# Side-chain chemistry at a nucleotidyltransferase surface

A surface that mixes exposed aromatic rings and methionines with charged side chains poses a two-part problem. A binder must cover the nonpolar groups while giving any charge it shields from water a suitable partner. Such a site, on a nucleotidyltransferase domain-containing protein from an uncultured Adlercreutzia species, was the target of a 67-residue helical minibinder.

Target sequence: MAKIEKRYPLSLSDEYLDRVIDSIVGAVDTEQIYVFGSYARGEETPASDLDLYVVTDDDRGRFKCMDDIAWALMWMDMPKDVLANTVEEFNTRRKTLSAVESMVDREGVLLYG

Starting binder: SLMTLLEEIVRYALEGDYDALREAYQQAAAVVHRRYGGPDDDPSSEALREGMQMLNRFTARAIRLAQ

Predicted complex (target, then binder):
Amino acid sequence: MAKIEKRYPLSLSDEYLDRVIDSIVGAVDTEQIYVFGSYARGEETPASDLDLYVVTDDDRGRFKCMDDIAWALMWMDMPKDVLANTVEEFNTRRKTLSAVESMVDREGVLLYG
Amino acid sequence: SLMTLLEEIVRYALEGDYDALREAYQQAAAVVHRRYGGPDDDPSSEALREGMQMLNRFTARAIRLAQ
Repeated sequence: MAKIEKRYPLSLSDEYLDRVIDSIVGAVDTEQIYVFGSYARGEETPASDLDLYVVTDDDRGRFKCMDDIAWALMWMDMPKDVLANTVEEFNTRRKTLSAVESMVDREGVLLYG
Repeated sequence: SLMTLLEEIVRYALEGDYDALREAYQQAAAVVHRRYGGPDDDPSSEALREGMQMLNRFTARAIRLAQ
């Protein structure tokens, strides 16, 4: 079951979001998953990516994590963008206005964790 | 070469050989990281991000076409 409180800011079904969550959690050791960007703001168009940020301390390294998550999400037939970082890096970079993590901190919708 | 790996991705997707497809994808991802990666895992490398987005979209389309 998706952990989203409202459907309106996320125009995707609970079943679709549950599958996204399960795919990510099955691929890497996952602490949190956020949706950010236009989907989080309710401003998406049909061409918009679903922007996902995954907080993970999995020891394979952030790029391998991102690649393995992207592979696990290949069933998705919509545009998506996956970013990942460790708990420590997320907590550091969320304080930096120019970092994408500060955007996730301000507007992210928590899907998991 | 990256082009050879992209051809393999299409072929393995059409054949339904998802183990070989995953291996070809992983090798292609490694090539993209080597060719477009910035200094030591810099997440702000636009070329790397764009390269991986293109690879991922290509792979998803190949899988979809095989269905």

All structures were computer models, and the effects on binding were predicted from them, not measured.

Initially, the binder's helix 2 lay against target W71, M74 and F63. The following loop met target R62 and F63, while helix 3 reached target M74 and the acidic D49 and D81. Each variant was compared with its parent, the best design up to that point. Below, residues belong to the binder unless marked as the target's.

## L21K, H33Y, L48F and R57K

Together, L21K, H33Y, L48F and R57K greatly reduced predicted binding. In the parent's helix 2, L21 had rested on target W71 and H33 on target F63. In helix 3, R57 had paired with target D49, while L48 had no consistent partner. The variant could not be docked reliably, leaving no new contacts to interpret.

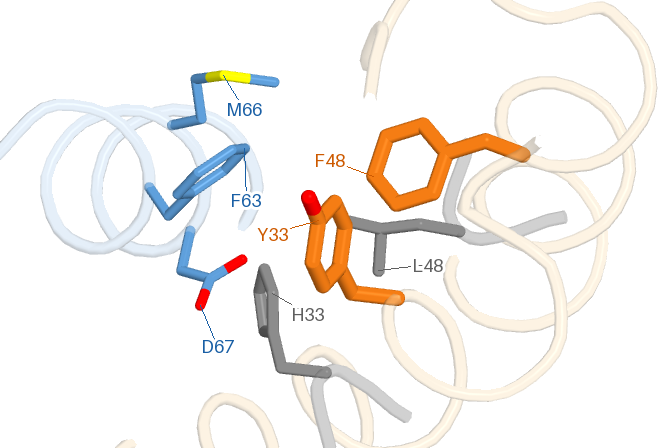
H33Y and L48F near target F63, M66 and D67, with old side chains in gray, new ones in orange and target residues in blue. These views use one predicted model apiece and draw its polar contacts as dashes; the text goes by what most predictions agree on, which may be fewer bonds.

## L21P and Q26D

Predicted binding was reduced by L21P and Q26D, both in helix 2. Proline only grazed target W71, which leucine had covered, and it tends to disrupt helices. Q26 had hardly reached the target, whereas D26 formed a salt bridge with target K64 but approached the like charge of target D68.

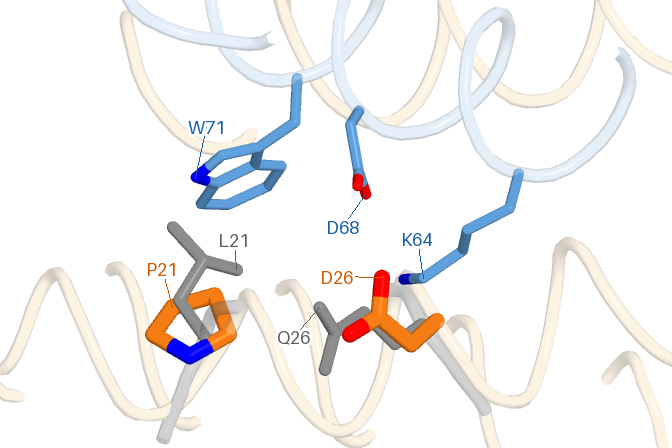
Q26D and L21P beside target K64, D68 and W71.

## L21Y and D42R

Combining L21Y with the loop substitution D42R sharply reduced predicted binding. No dependable binding pose emerged. D42 had lacked a regular partner, while L21 had lain on target W71. Every variant that replaced this leucine fared worse, suggesting a good fit to the ring, although none changed it alone.

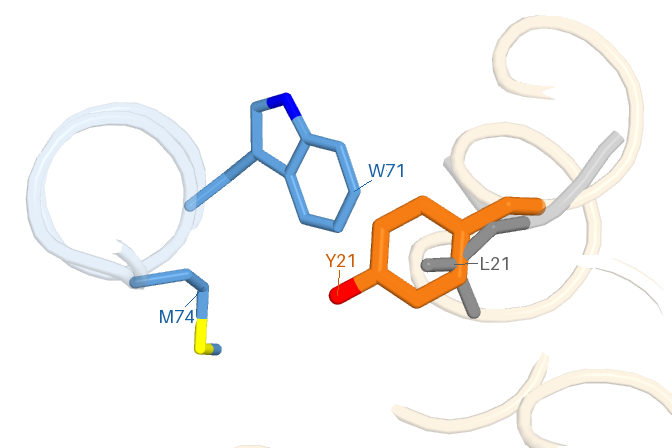
L21Y near target W71 and M74, with the variant superimposed on the parent's pose.

## P43V and M52L

With P43V in the loop and M52L in helix 3, predicted binding improved greatly. V43 lay against target R62 as proline had, and L52 brushed target M66 as well as the D67 that methionine had grazed. These small changes hardly explained the gain. Elsewhere, N56 left target M74, but Y18 settled on target W75, Y25 on target D67 and R49 on target F36, suggesting a better overall seating. This variant became the parent.

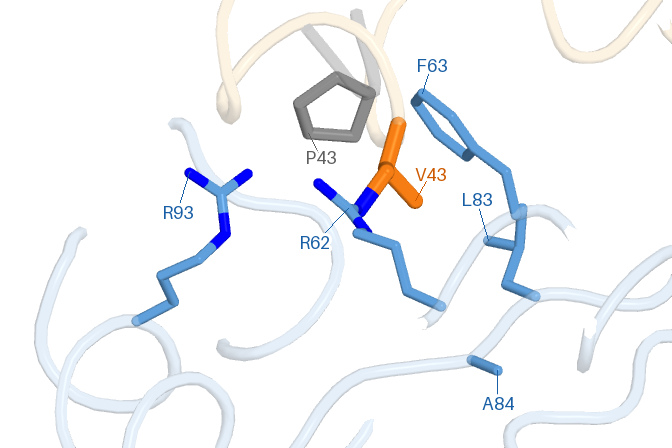
P43V among target R62, F63, L83, A84 and R93.

## Y18S and R57V

Y18S and R57V brought a large reduction in predicted binding. In helix 2, serine gave up tyrosine's packing on target W75 and only skimmed target W71. R57 had formed a salt bridge with target D49, hydrogen-bonded to the target A47 backbone and lain against target P79. Short, nonpolar valine kept just a faint contact with P79. Either truncation could have been costly.

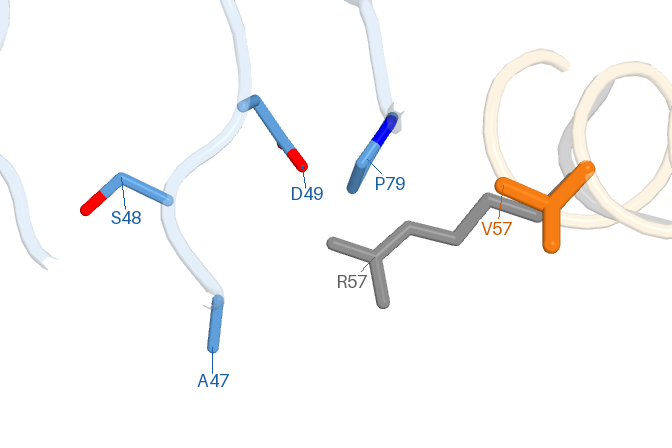
R57V beside target A47, S48, D49 and P79.

## D41S and R49Y

The pair D41S and R49Y reduced predicted binding. In the loop, S41 touched target F63, where aspartate had held no lasting contact in this parent. In helix 3, R49 had bridged target D51 and D81 while packing against target F36 and L83. Tyrosine retained only the L83 contact. The lost charge pairing was the likelier cause, even though R57 picked up target D81.

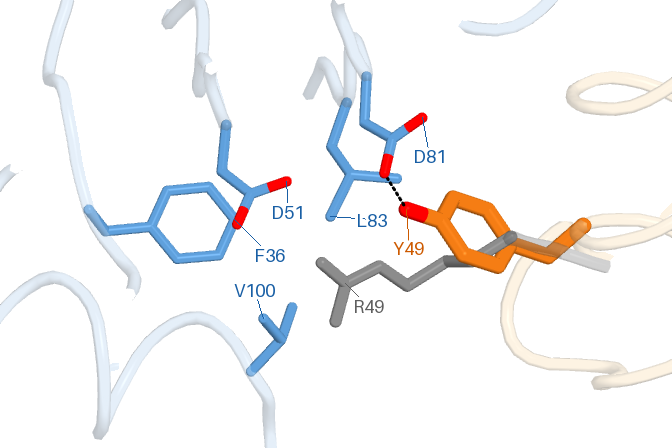
R49Y with target F36, D51, D81, L83 and V100.

## Q26H, A29K, H33N and R57K

Predicted binding was greatly reduced when Q26H, A29K, H33N and R57K were combined. On helix 2, H26 gained a hydrogen bond to target D67, and K29 added a salt bridge to alanine's packing there. However, N33 lost histidine's bond to that aspartate and most of its contact with target F63. K57 still paired with target D49 but released target A47 and P79, so preserving the charge did not preserve arginine's other roles.

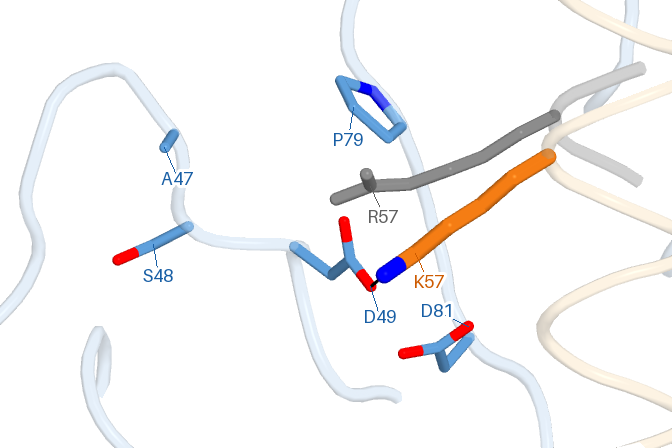
R57K near target A47, S48, D49, P79 and D81.

## R22Q, A30P, H33R and S44D

A steep reduction in predicted binding followed R22Q, A30P, H33R and S44D. Q22 added a hydrogen bond while staying on target W71. R33 and D44 turned hydrogen bonds with target D67 and R93, respectively, into salt bridges. Yet D44 sat near the negative target E101, and P30, which scarcely touched the target, put proline inside helix 2. Distortion of that helix might explain why Y18 left target W75 and Y25 left target D67.

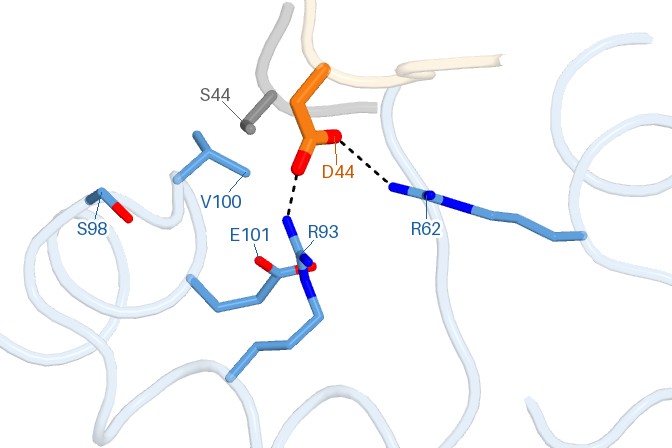
S44D among target R62, R93, S98, V100 and E101.

## A29H and R57Y

A29H with R57Y left predicted binding essentially unchanged, and the parent was retained. H29 rested on target D67 as alanine had. Y57 lost the bond to target A47 but hydrogen-bonded to target D49 and stayed against target P79. A large, neutral hydrogen-bond donor could apparently stand in for arginine, though a new salt bridge between R22 and target D67 may have compensated.

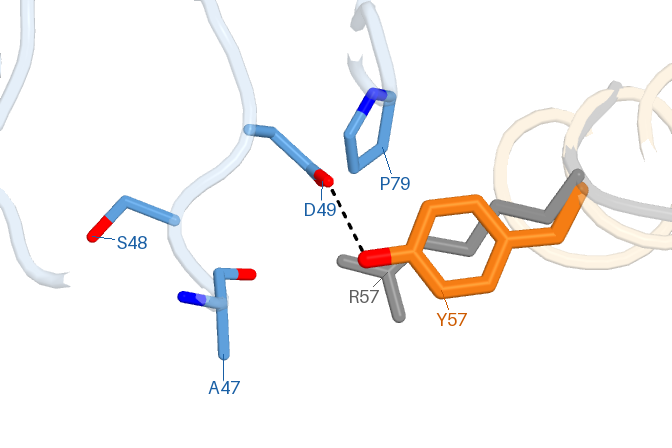
R57Y beside target A47, S48, D49 and P79.

## H33M and R57E

Introducing H33M and R57E reduced predicted binding substantially. Methionine preserved the packing on target F63 but could not supply histidine's hydrogen bond to target D67. E57 still reached target P79, but now faced target D49 with a negative charge. Exchanging attraction for repulsion probably contributed to the loss.

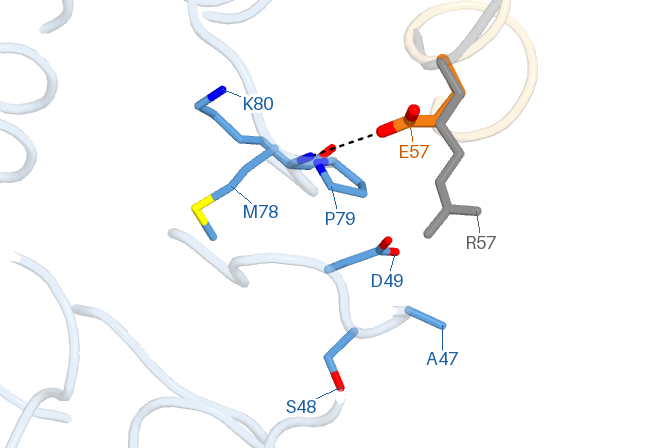
R57E with target A47, S48, D49, M78, P79 and K80.

## G37A and L52R

Predicted binding improved with G37A and L52R. Position 37, in helix 2, had no persistent target contact as either residue, though alanine generally favors a helix. Where L52 had only brushed the surface, R52 packed along target M66, hydrogen-bonded to its backbone and formed a salt bridge with target D67. Arginine's long stem and charged tip plausibly suited these neighboring nonpolar and acidic groups, even as H33 lost its bond to target D67. Both substitutions were carried forward.

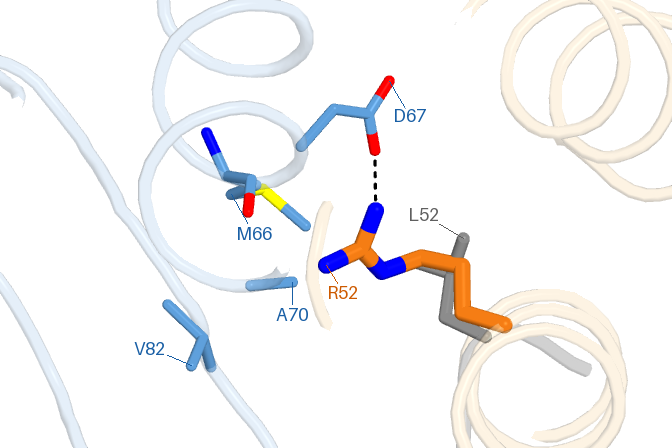
L52R beside target M66, D67, A70 and V82.

## H33Y, R52H, N56I and R64V

The set H33Y, R52H, N56I and R64V reduced predicted binding. Y33 remained on target F63, and in helix 3, I56 extended asparagine's contact with target M74 to target A70. H52 touched target F63 and hydrogen-bonded to target D67, but gave up arginine's salt bridge and its hold on target M66. V64 lost a salt bridge to target D77. The added packing apparently did not repay these losses.

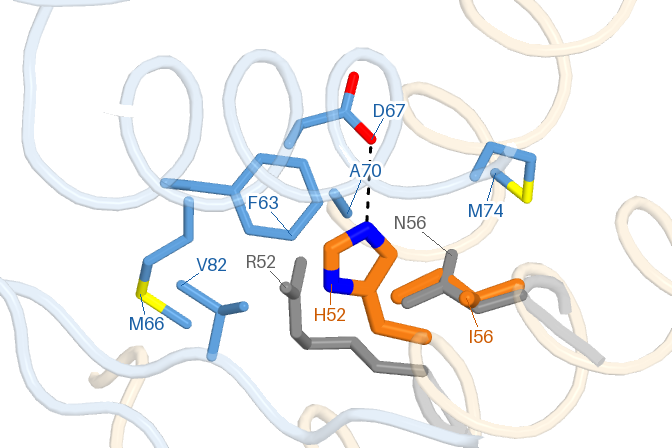
R52H and N56I near target F63, M66, D67, A70, M74 and V82.

## L48I and T59F

Two helix 3 substitutions, L48I and T59F, greatly reduced predicted binding. In this parent L48 packed against target F63, and its isomer, branched closer to the backbone, lost that contact. F59 reached target W71 in addition to the target M74 that threonine had touched. Its bulk may have shifted the binder, since the backbone of D41 also lost a hydrogen bond to target R62.

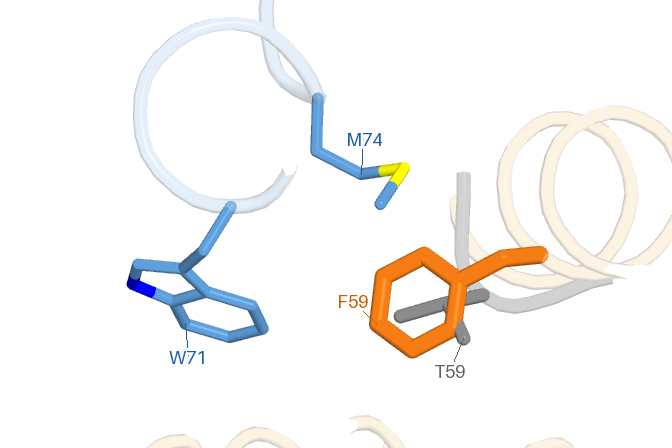
T59F beside target W71 and M74.

## Y25H and I63T

Predicted binding suffered a large reduction with Y25H and I63T. From helix 2, Y25 had spanned target D67, W71 and M74, whereas histidine reached only the tryptophan. From helix 3, I63 had covered target M74 and W75, and threonine held neither. Both replacements were smaller and more polar, probably leaving this hydrophobic patch poorly covered.

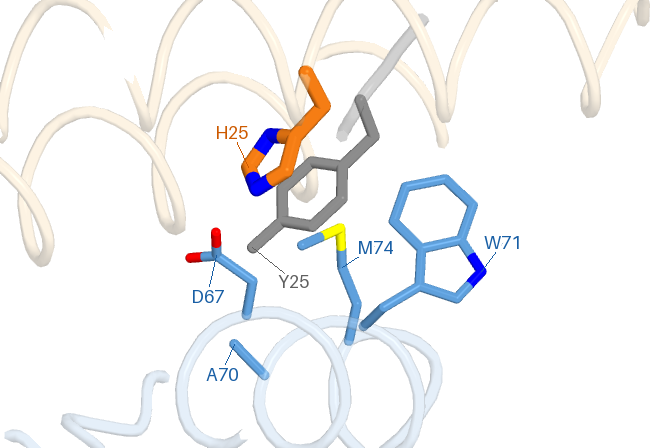
Y25H with target D67, A70, W71 and M74.

## Y18I, H33R, V43P and A60G

Y18I, H33R, V43P and A60G jointly improved predicted binding. I18 lay against both target W71 and W75, where tyrosine had met only W75. The other substitutions preserved existing contacts: R33 with target F63, the restored P43 with target R62, F63 and M66, and G60 faintly with target M74. Elsewhere, S44 bonded to target R93 and R57 to the target A47 backbone. Broader tryptophan coverage was a plausible contributor, though untested alone. This variant became the parent.

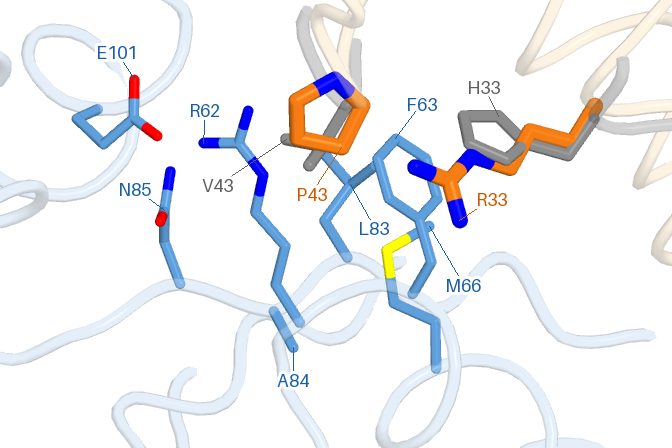
V43P and H33R near target R62, F63, M66, L83, A84, N85 and E101.

## R22E and R33E

The helix 2 charge reversals R22E and R33E strongly reduced predicted binding. The glutamates still packed on target W71 and F63, respectively, but E22 lost arginine's salt bridge to target D68, and E33 lay near target D67. I18 also left both target tryptophans. Repulsion from the acidic target helix may have displaced helix 2.

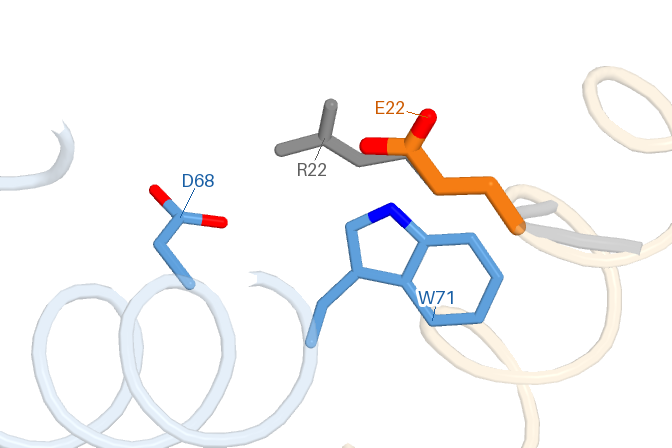
R22E beside target D68 and W71.

## R49E and R64A

Predicted binding was reduced in the variant carrying R49E and R64A. Glutamate lost arginine's salt bridges to target D51 and D81 and its packing on target F36 and L83, and pressed its own negative charge against D81. R64 had only skimmed target M74 and M76 in this parent, so removing those contacts probably mattered less.

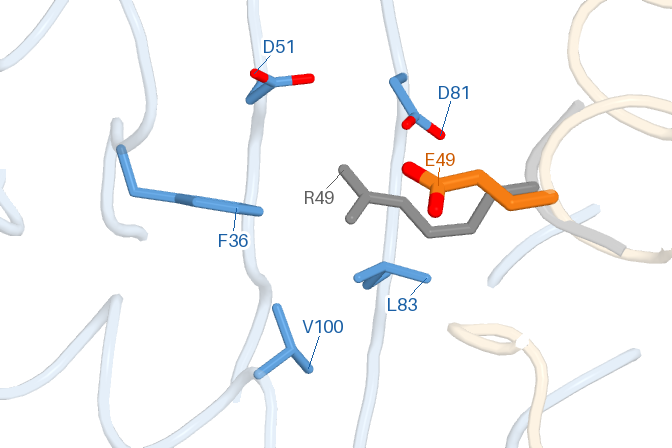
R49E among target F36, D51, D81, L83 and V100.

## E8L, I18Y, R33H and R52M

E8L, I18Y, R33H and R52M together reduced predicted binding. Position 8, in helix 1, stayed out of the interface. Y18 kept target W75 but lost target W71, while H33 stayed on target F63 and regained a hydrogen bond to target D67. M52 barely reached that aspartate and left target M66, again pointing to the value of arginine here.

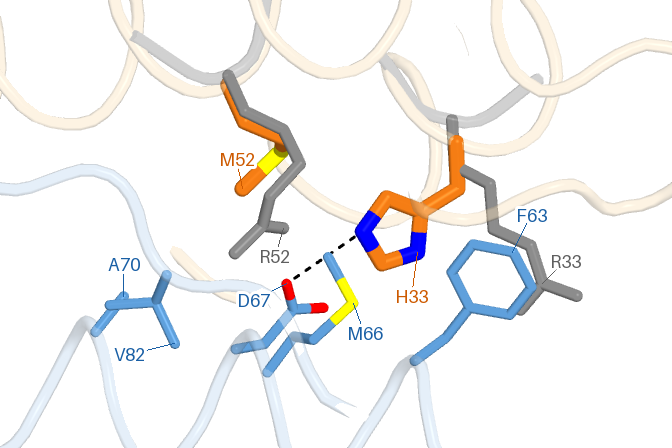
R52M and R33H with target F63, M66, D67, A70 and V82.

## The resulting design

The best design was the variant that introduced Y18I, H33R, V43P and A60G. It differed from the start by Y18I, H33R, G37A, M52R and A60G, and had a confidently modelled interface and greatly improved predicted binding.

Final binder: SLMTLLEEIVRYALEGDIDALREAYQQAAAVVRRRYAGPDDDPSSEALREGRQMLNRFTGRAIRLAQ

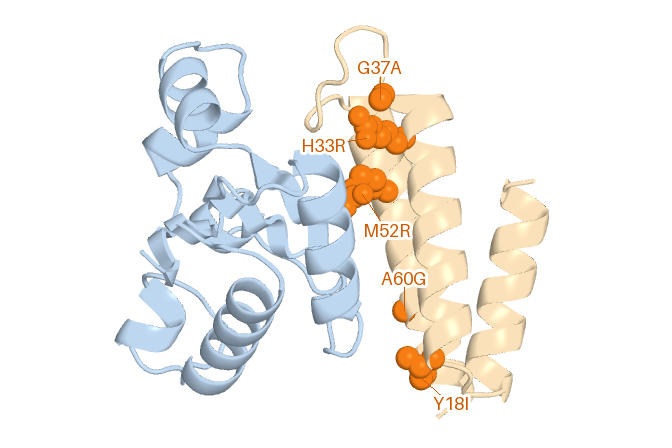
The final complex, with the target in pale blue, the binder in pale orange and side chains that differ from the start as orange spheres.

## What the predictions favored

Because substitutions always came in groups, individual preferences remained inferences. Over target W71, M74 and W75, the predictions favored close nonpolar coverage by I18, L21, Y25 and I63, with a small residue such as threonine at 59. Around target F63, they favored leucine at 48 and accepted histidine or arginine at 33 and proline or valine at 43.

Near the target's aspartates, they favored long side chains that both packed and made polar contacts: R22 for target D68, R49 for target D51 and D81, R52 for target D67, and R57 for target D49. Tyrosine appeared tolerable at 57.

The features to avoid were carboxylates facing the target's acidic residues, proline within helix 2, and smaller polar replacements over the hydrophobic patch. An extra salt bridge gave no assurance of better predicted binding when existing packing was lost.